Substitutions in a minibinder against the mRNA interferase HigB

The site on the mRNA interferase HigB posed a mixed chemical problem. Its strands and neighbouring loops placed aliphatic side chains among lysine, arginine, histidine and aspartate, so a binder had to fit a surface where greasy and charged groups lay side by side. The starting design was a helical minibinder of 79 residues.

HigB sequence: MHVISRGTLRTFWESSPAYADAQSPMVEWYRHMEKATYRTPQELKAELRTASILKGSRVVFNIAGNKYRIILAIDYQRQLAKVRFVGTHAQYDQVDAETV

Starting binder sequence: QNWSRFARLILFILERLARYQGDKNKEFYEMLASSDDEDLEDIFLYEYKKNRKELEEEQGEEYIERVKERAARRRAARQ

The two are predicted to dock like this:
Amino acid sequence: MHVISRGTLRTFWESSPAYADAQSPMVEWYRHMEKATYRTPQELKAELRTASILKGSRVVFNIAGNKYRIILAIDYQRQLAKVRFVGTHAQYDQVDAETV
Amino acid sequence: QNWSRFARLILFILERLARYQGDKNKEFYEMLASSDDEDLEDIFLYEYKKNRKELEEEQGEEYIERVKERAARRRAARQ
Repeated sequence: MHVISRGTLRTFWESSPAYADAQSPMVEWYRHMEKATYRTPQELKAELRTASILKGSRVVFNIAGNKYRIILAIDYQRQLAKVRFVGTHAQYDQVDAETV
Repeated sequence: QNWSRFARLILFILERLARYQGDKNKEFYEMLASSDDEDLEDIFLYEYKKNRKELEEEQGEEYIERVKERAARRRAARQ
């Protein structure tokens, strides 16, 4: 599916030396999502079992174990997704995952 | 200048949305509303390329030939 955008992820891991280790796993995740063609949240969850399905067509992904999180808003019909959040687990706890 | 480019991109996307009809466009509208110019261009190009590919897969060479013929008629009618 088309993910907007890789630049959003790069801005995050370049924002601090503390996040440099996010690059490899987030690039791997991004490439996986680009190739993926999940048509429903159930298909996504079946393959990505650690992902959390939220209402509003949102999905939370854990990256590098539990260290980083990404929230996608997914239009399954269009195969189009937008990164709503990227950050550490602690930063994720500061946002409303359903409205960010 | 930038507003005109925005308006054309938004109108193109909205016209495409009308074909799908229904409340399932809510996430797409929210995505458009929260996107800057760069993301809107990215969305527009993605949707445009996808539509063209799907049209070519469904219609084939016969459709392409009809489009060429129609374009030739339009050019003739303008003269």

All structures and outcomes here came from a structural model, and are plausible predictions that no experiment has checked. Each mutant was made from, and compared with, the best binder so far, called the working design.

1. M31E put a carboxylate in the binder's second helix, where Met31 had rested against HigB Leu80, Ala81 and Lys82. It was predicted to be strongly deleterious. The binder could no longer be placed with confidence, probably because burying a charge on this largely nonpolar patch cost more than the nearby lysine could repay.

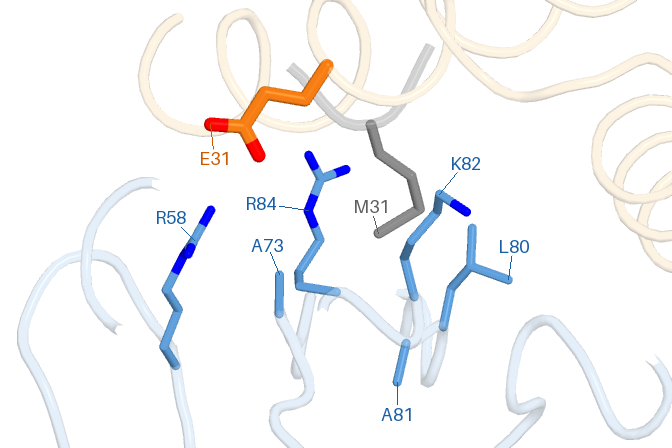
M31E, with the old side chain in gray, the new one in orange and HigB residues, including Leu80, Ala81 and Lys82, in blue. Dashes in these pictures mark polar contacts in a single prediction; some don't hold up in repeat predictions, and the text doesn't count them.

2. L17E+E27N changed binder Leu17, which grazed HigB Arg78, and binder Glu27, which lay against HigB Ser57. The pair was predicted to be neutral. Glu17 found no lasting partner, while Asn27 hydrogen-bonded to the serine, suggesting that this loop contact did not need a charge.

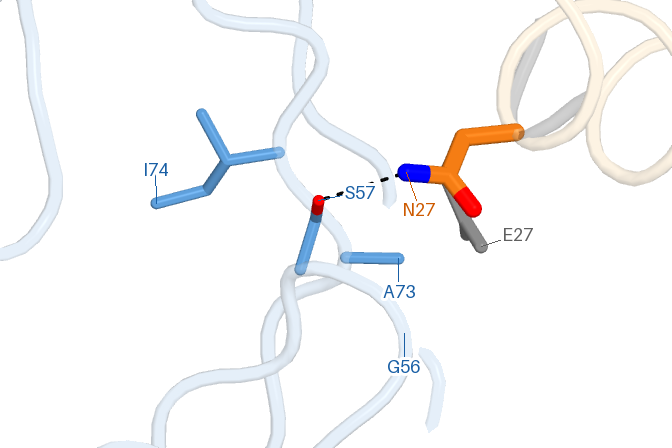
E27N beside HigB Gly56, Ser57, Ala73 and Ile74.

3. S35E replaced a binder loop serine that only brushed HigB Lys82. The modelled interaction got much weaker, and no reliable bound arrangement emerged. So light a contact did not explain the loss, although the small serine may have helped shape the turn between the second and third helices.

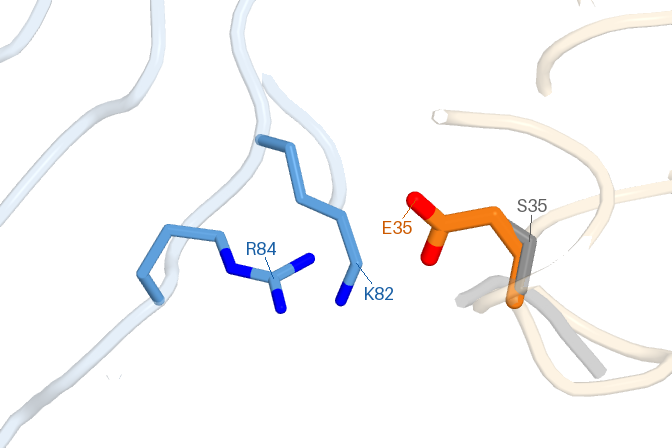
S35E near HigB Lys82 and Arg84.

4. E27D+D42E shortened the binder's acid beside HigB Ser57 and lengthened the third-helix acid that hydrogen-bonded to HigB His2. The modelled interaction stayed about the same. Asp27 hydrogen-bonded to the serine, and Glu42 kept the histidine bond while leaning on HigB His2 and Ile4. Both positions seemed to accommodate either length.

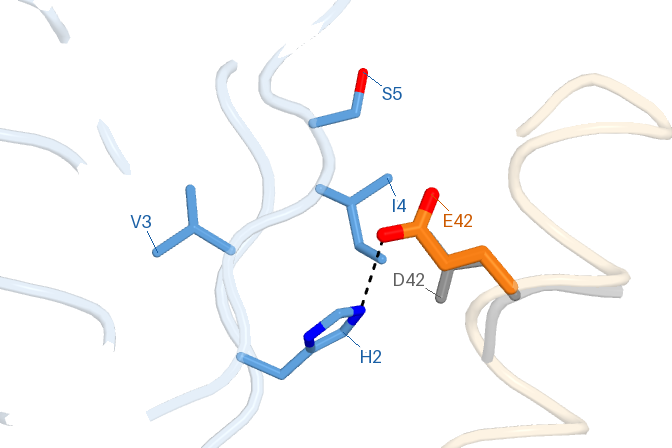
D42E with HigB His2, Val3, Ile4 and Ser5.

5. M31I put a branched hydrophobe in place of the methionine that covered HigB Leu80, Ala81 and Lys82. The substitution was predicted to be strongly beneficial, and this mutant became the working design. Ile31 held the leucine and lysine but not the alanine. Binder Glu27 gained contact with HigB Asp75, while binder Tyr20 and Asn25 let go of HigB Gln77 and Arg78, respectively. A stiffer side chain may have covered the patch with less loss of freedom.

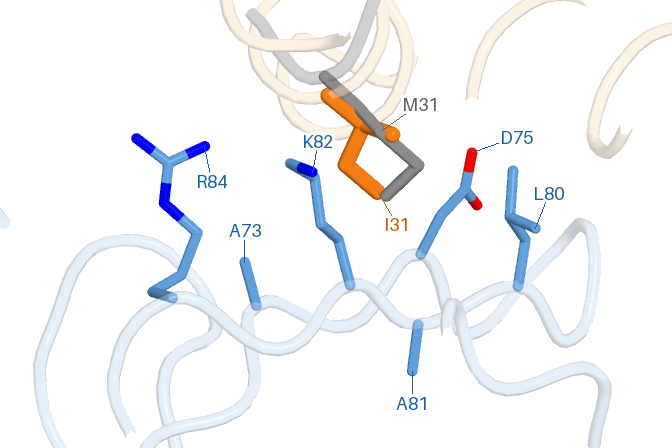
M31I among HigB Asp75, Leu80, Ala81 and Lys82.

6. E27A+Y46F removed two polar groups from the binder. Glu27 had hydrogen-bonded to HigB Ser57 and touched its Asp75; Tyr46 had lain against HigB His2, Gln79 and Leu80 and hydrogen-bonded to the target backbone at Arg78 and Gln79. The predicted effect was strongly deleterious, with no dependable model of the complex. Loss of the tyrosine hydroxyl was a plausible cause, but neither substitution was tested alone.

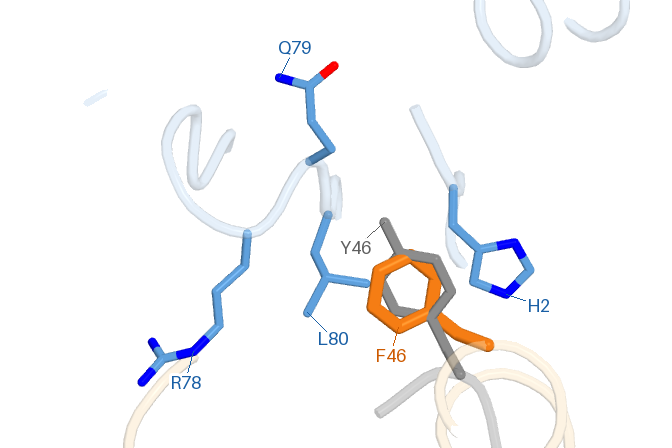
Y46F beside HigB His2, Arg78, Gln79 and Leu80.

7. Y20R+I31M replaced binder Tyr20, by then without a stable target contact, and reverted Ile31, which touched HigB Leu80 and Lys82. The modelled interaction got stronger, and both substitutions were carried forward. Met31 regained HigB Ala81, binder Asn25 again bonded to HigB Arg78, and binder Glu27 left HigB Asp75. Because this mutant differed from the starting design only by Y20R, the arginine accounted for its advantage over that design. Arg20 made no persistent target contact, so its effect was presumably indirect.

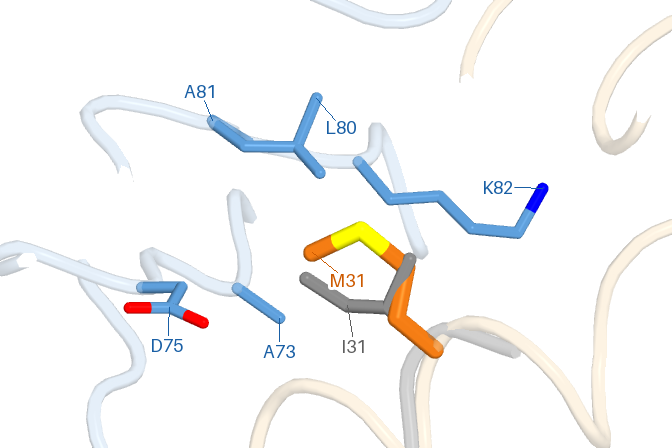
I31M among HigB Asp75, Leu80, Ala81 and Lys82.

8. E47L exchanged a third-helix glutamate, in marginal contact with HigB Arg78, for a hydrophobe. This was predicted to be deleterious. Leu47 settled against the arginine, but binder Asn25 lost its hydrogen bond to it. The added packing may not have made up for removing an acid near a positive charge.

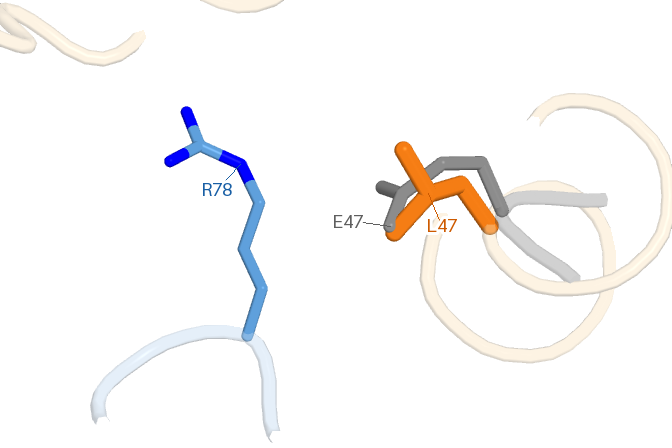
E47L next to HigB Arg78.

9. E61K reversed a charge in the binder's fourth helix, where Glu61 had no regular contact with HigB. The modelled interaction weakened. Lys61 found no partner either, yet binder Asn25 and Glu27 lost their hydrogen bonds to HigB Arg78 and Ser57. Long-range repulsion from the site's basic residues, or a shift in the binder's helices, could have been responsible.

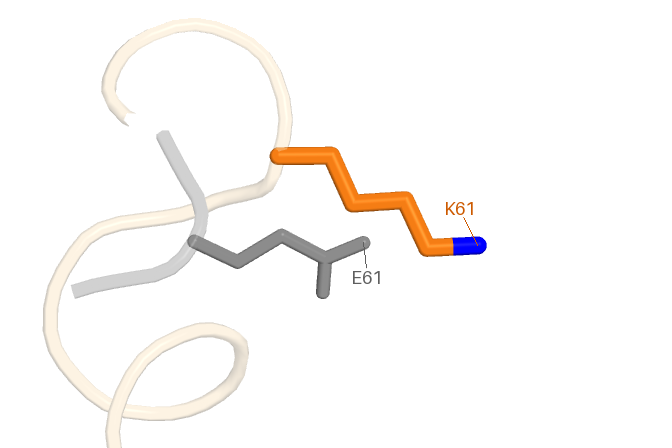
E61K, with no HigB residue close enough to be drawn.

10. Y46Q removed the binder ring that lay on HigB His2 and Leu80 and held its hydroxyl to the target backbone at Arg78 and Gln79. A much weaker modelled interaction followed. Gln46 touched only the histidine, and binder Asn25 and Asp42 also lost their hydrogen bonds to HigB. Glutamine apparently lacked both the reach to bond with that backbone and the broad face for packing.

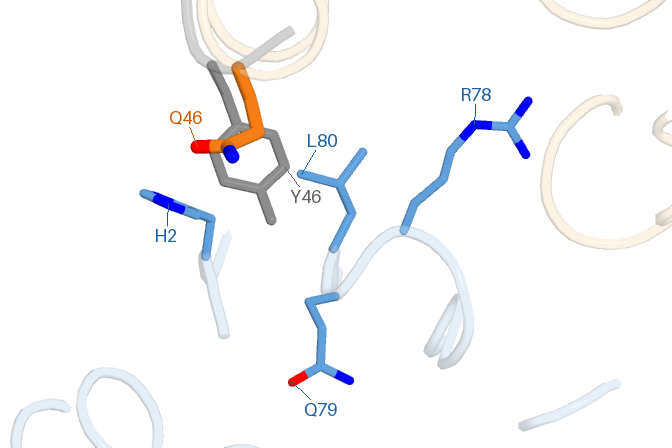
Y46Q with HigB His2, Arg78, Gln79 and Leu80.

11. M31V shortened the binder side chain spanning HigB Leu80, Ala81 and Lys82. The mutant was predicted to be deleterious. Val31 reached only the lysine. Binder Asp23 came up against HigB Arg78 and near the like-charged HigB Asp75, and binder Asn25 lost its hydrogen bond. Valine is branched like isoleucine, so its failure to reach the leucine was the likelier problem.

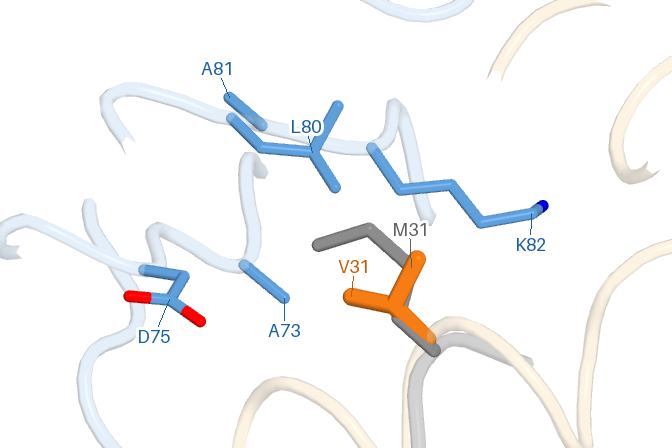
M31V facing HigB Leu80, Ala81 and Lys82.

12. F28D placed a small acid in the second helix, where Phe28 had nestled against HigB Arg78 and Leu80. The modelled interaction became far weaker. Asp28 kept neither contact and sat close to HigB Asp75, and the bond from binder Asn25 disappeared. Lost packing and repulsion between the carboxylates probably outweighed any attraction to the arginine.

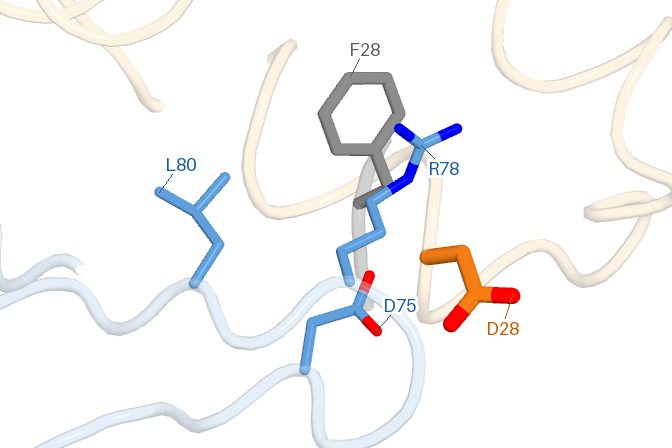
F28D near HigB Asp75, Arg78 and Leu80.

13. M31I+D42L changed the binder methionine on HigB Leu80, Ala81 and Lys82, together with the aspartate bonded to HigB His2. The combination was predicted to be strongly deleterious. Ile31 packed as in mutant 5, while Leu42 touched HigB Ile4 and could not bond to the histidine. The earlier result with isoleucine made D42L the likelier cause, although M31I was never tested alone in the presence of binder Arg20.

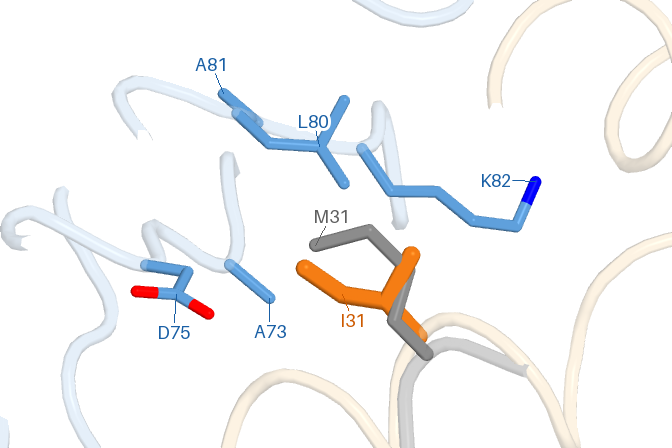
M31I beside HigB Ala73, Asp75, Leu80, Ala81 and Lys82.

14. D23T removed a charge from a binder loop that skimmed HigB Gln77 and Arg78. It was predicted to be beneficial and joined the working design. Thr23 only brushed the arginine, so direct contacts did not explain the gain. Relief of repulsion from HigB Asp75, which the aspartate had approached in mutant 11, was one possibility.

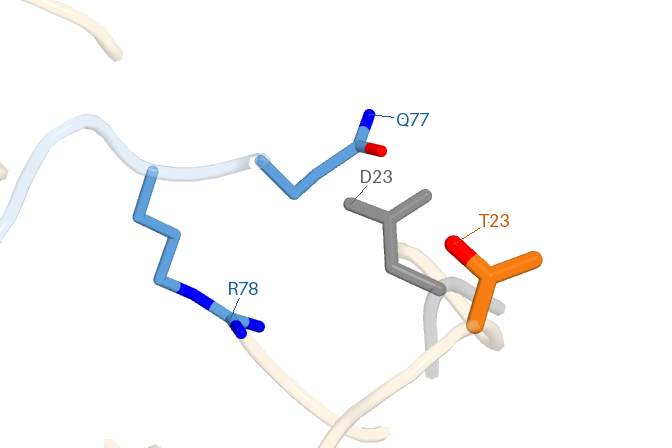
D23T next to HigB Gln77 and Arg78.

15. E27H+Y46Q replaced the binder glutamate bonded to HigB Ser57 and the tyrosine that engaged HigB His2, Leu80 and the nearby backbone. The modelled interaction got much weaker. His27 lay against HigB Gly56 and Ser57, and Gln46 touched HigB His2 and Leu80 without the backbone bonds. Binder Gln21 took over from Asn25 in bonding to HigB Arg78, while binder Phe28 and Ile43 came off HigB Leu80. Given mutant 10, Y46Q was probably enough to explain the result.

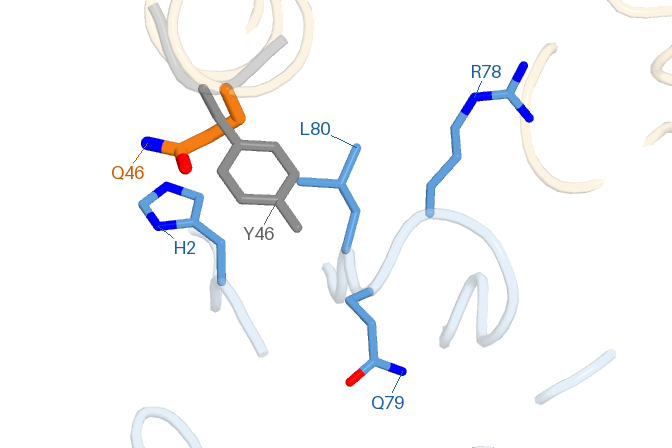
Y46Q among HigB His2, Arg78, Gln79 and Leu80.

16. F28Y added a hydroxyl to the binder ring resting on HigB Arg78 and Leu80. The predicted effect was neutral, and the working design was retained. Tyr28 kept both contacts, suggesting that the ring was what mattered. Binder Asn25 and Glu27 lost their hydrogen bonds, perhaps offset by new packing of binder Thr23 on HigB Arg78 and of Glu27 on HigB Gly56.

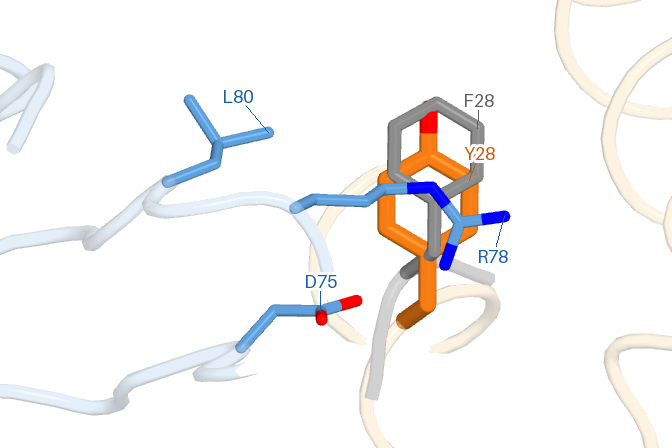
F28Y with HigB Asp75, Arg78 and Leu80.

The best design overall was mutant 14, which carried Y20R+D23T relative to the start. Its modelled interaction was much stronger than that of the starting design, and its interface was predicted with confidence.

Final binder sequence: QNWSRFARLILFILERLARRQGTKNKEFYEMLASSDDEDLEDIFLYEYKKNRKELEEEQGEEYIERVKERAARRRAARQ

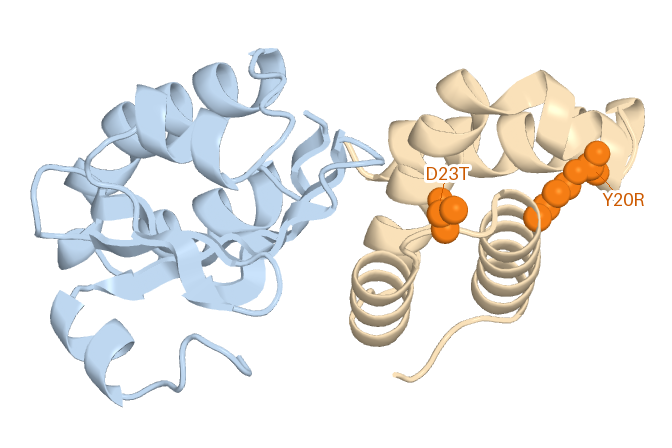
The final complex, with HigB in pale blue, the binder in pale orange and the side chains changed by Y20R+D23T as orange spheres.

The predictions favored a binder that surrounded HigB Leu80 with Phe28, Met31, Ile43 and Tyr46. Binder position 28 accepted either phenylalanine or tyrosine, and position 31 called for a hydrophobe long enough to reach the leucine, such as methionine or isoleucine. Position 46 was best served by tyrosine, which combined packing with hydrogen bonds to the target backbone.

Around this core, the models favored an acid at binder position 42 for HigB His2 and allowed glutamate, aspartate or asparagine at 27 for HigB Ser57. Binder Asp39 formed a salt bridge with HigB Lys82, and binder Ser34 and Lys50 bonded to HigB Arg84 and the Arg78 backbone, though these three, like Ile43, were never varied. At the binder's edge, arginine at 20 and threonine at 23 were preferred despite little or no contact.

The predictions disfavored acids at binder positions 28, 31 and 35, even with basic target residues nearby, as well as leucine or lysine in place of the outlying Glu47 and Glu61, respectively.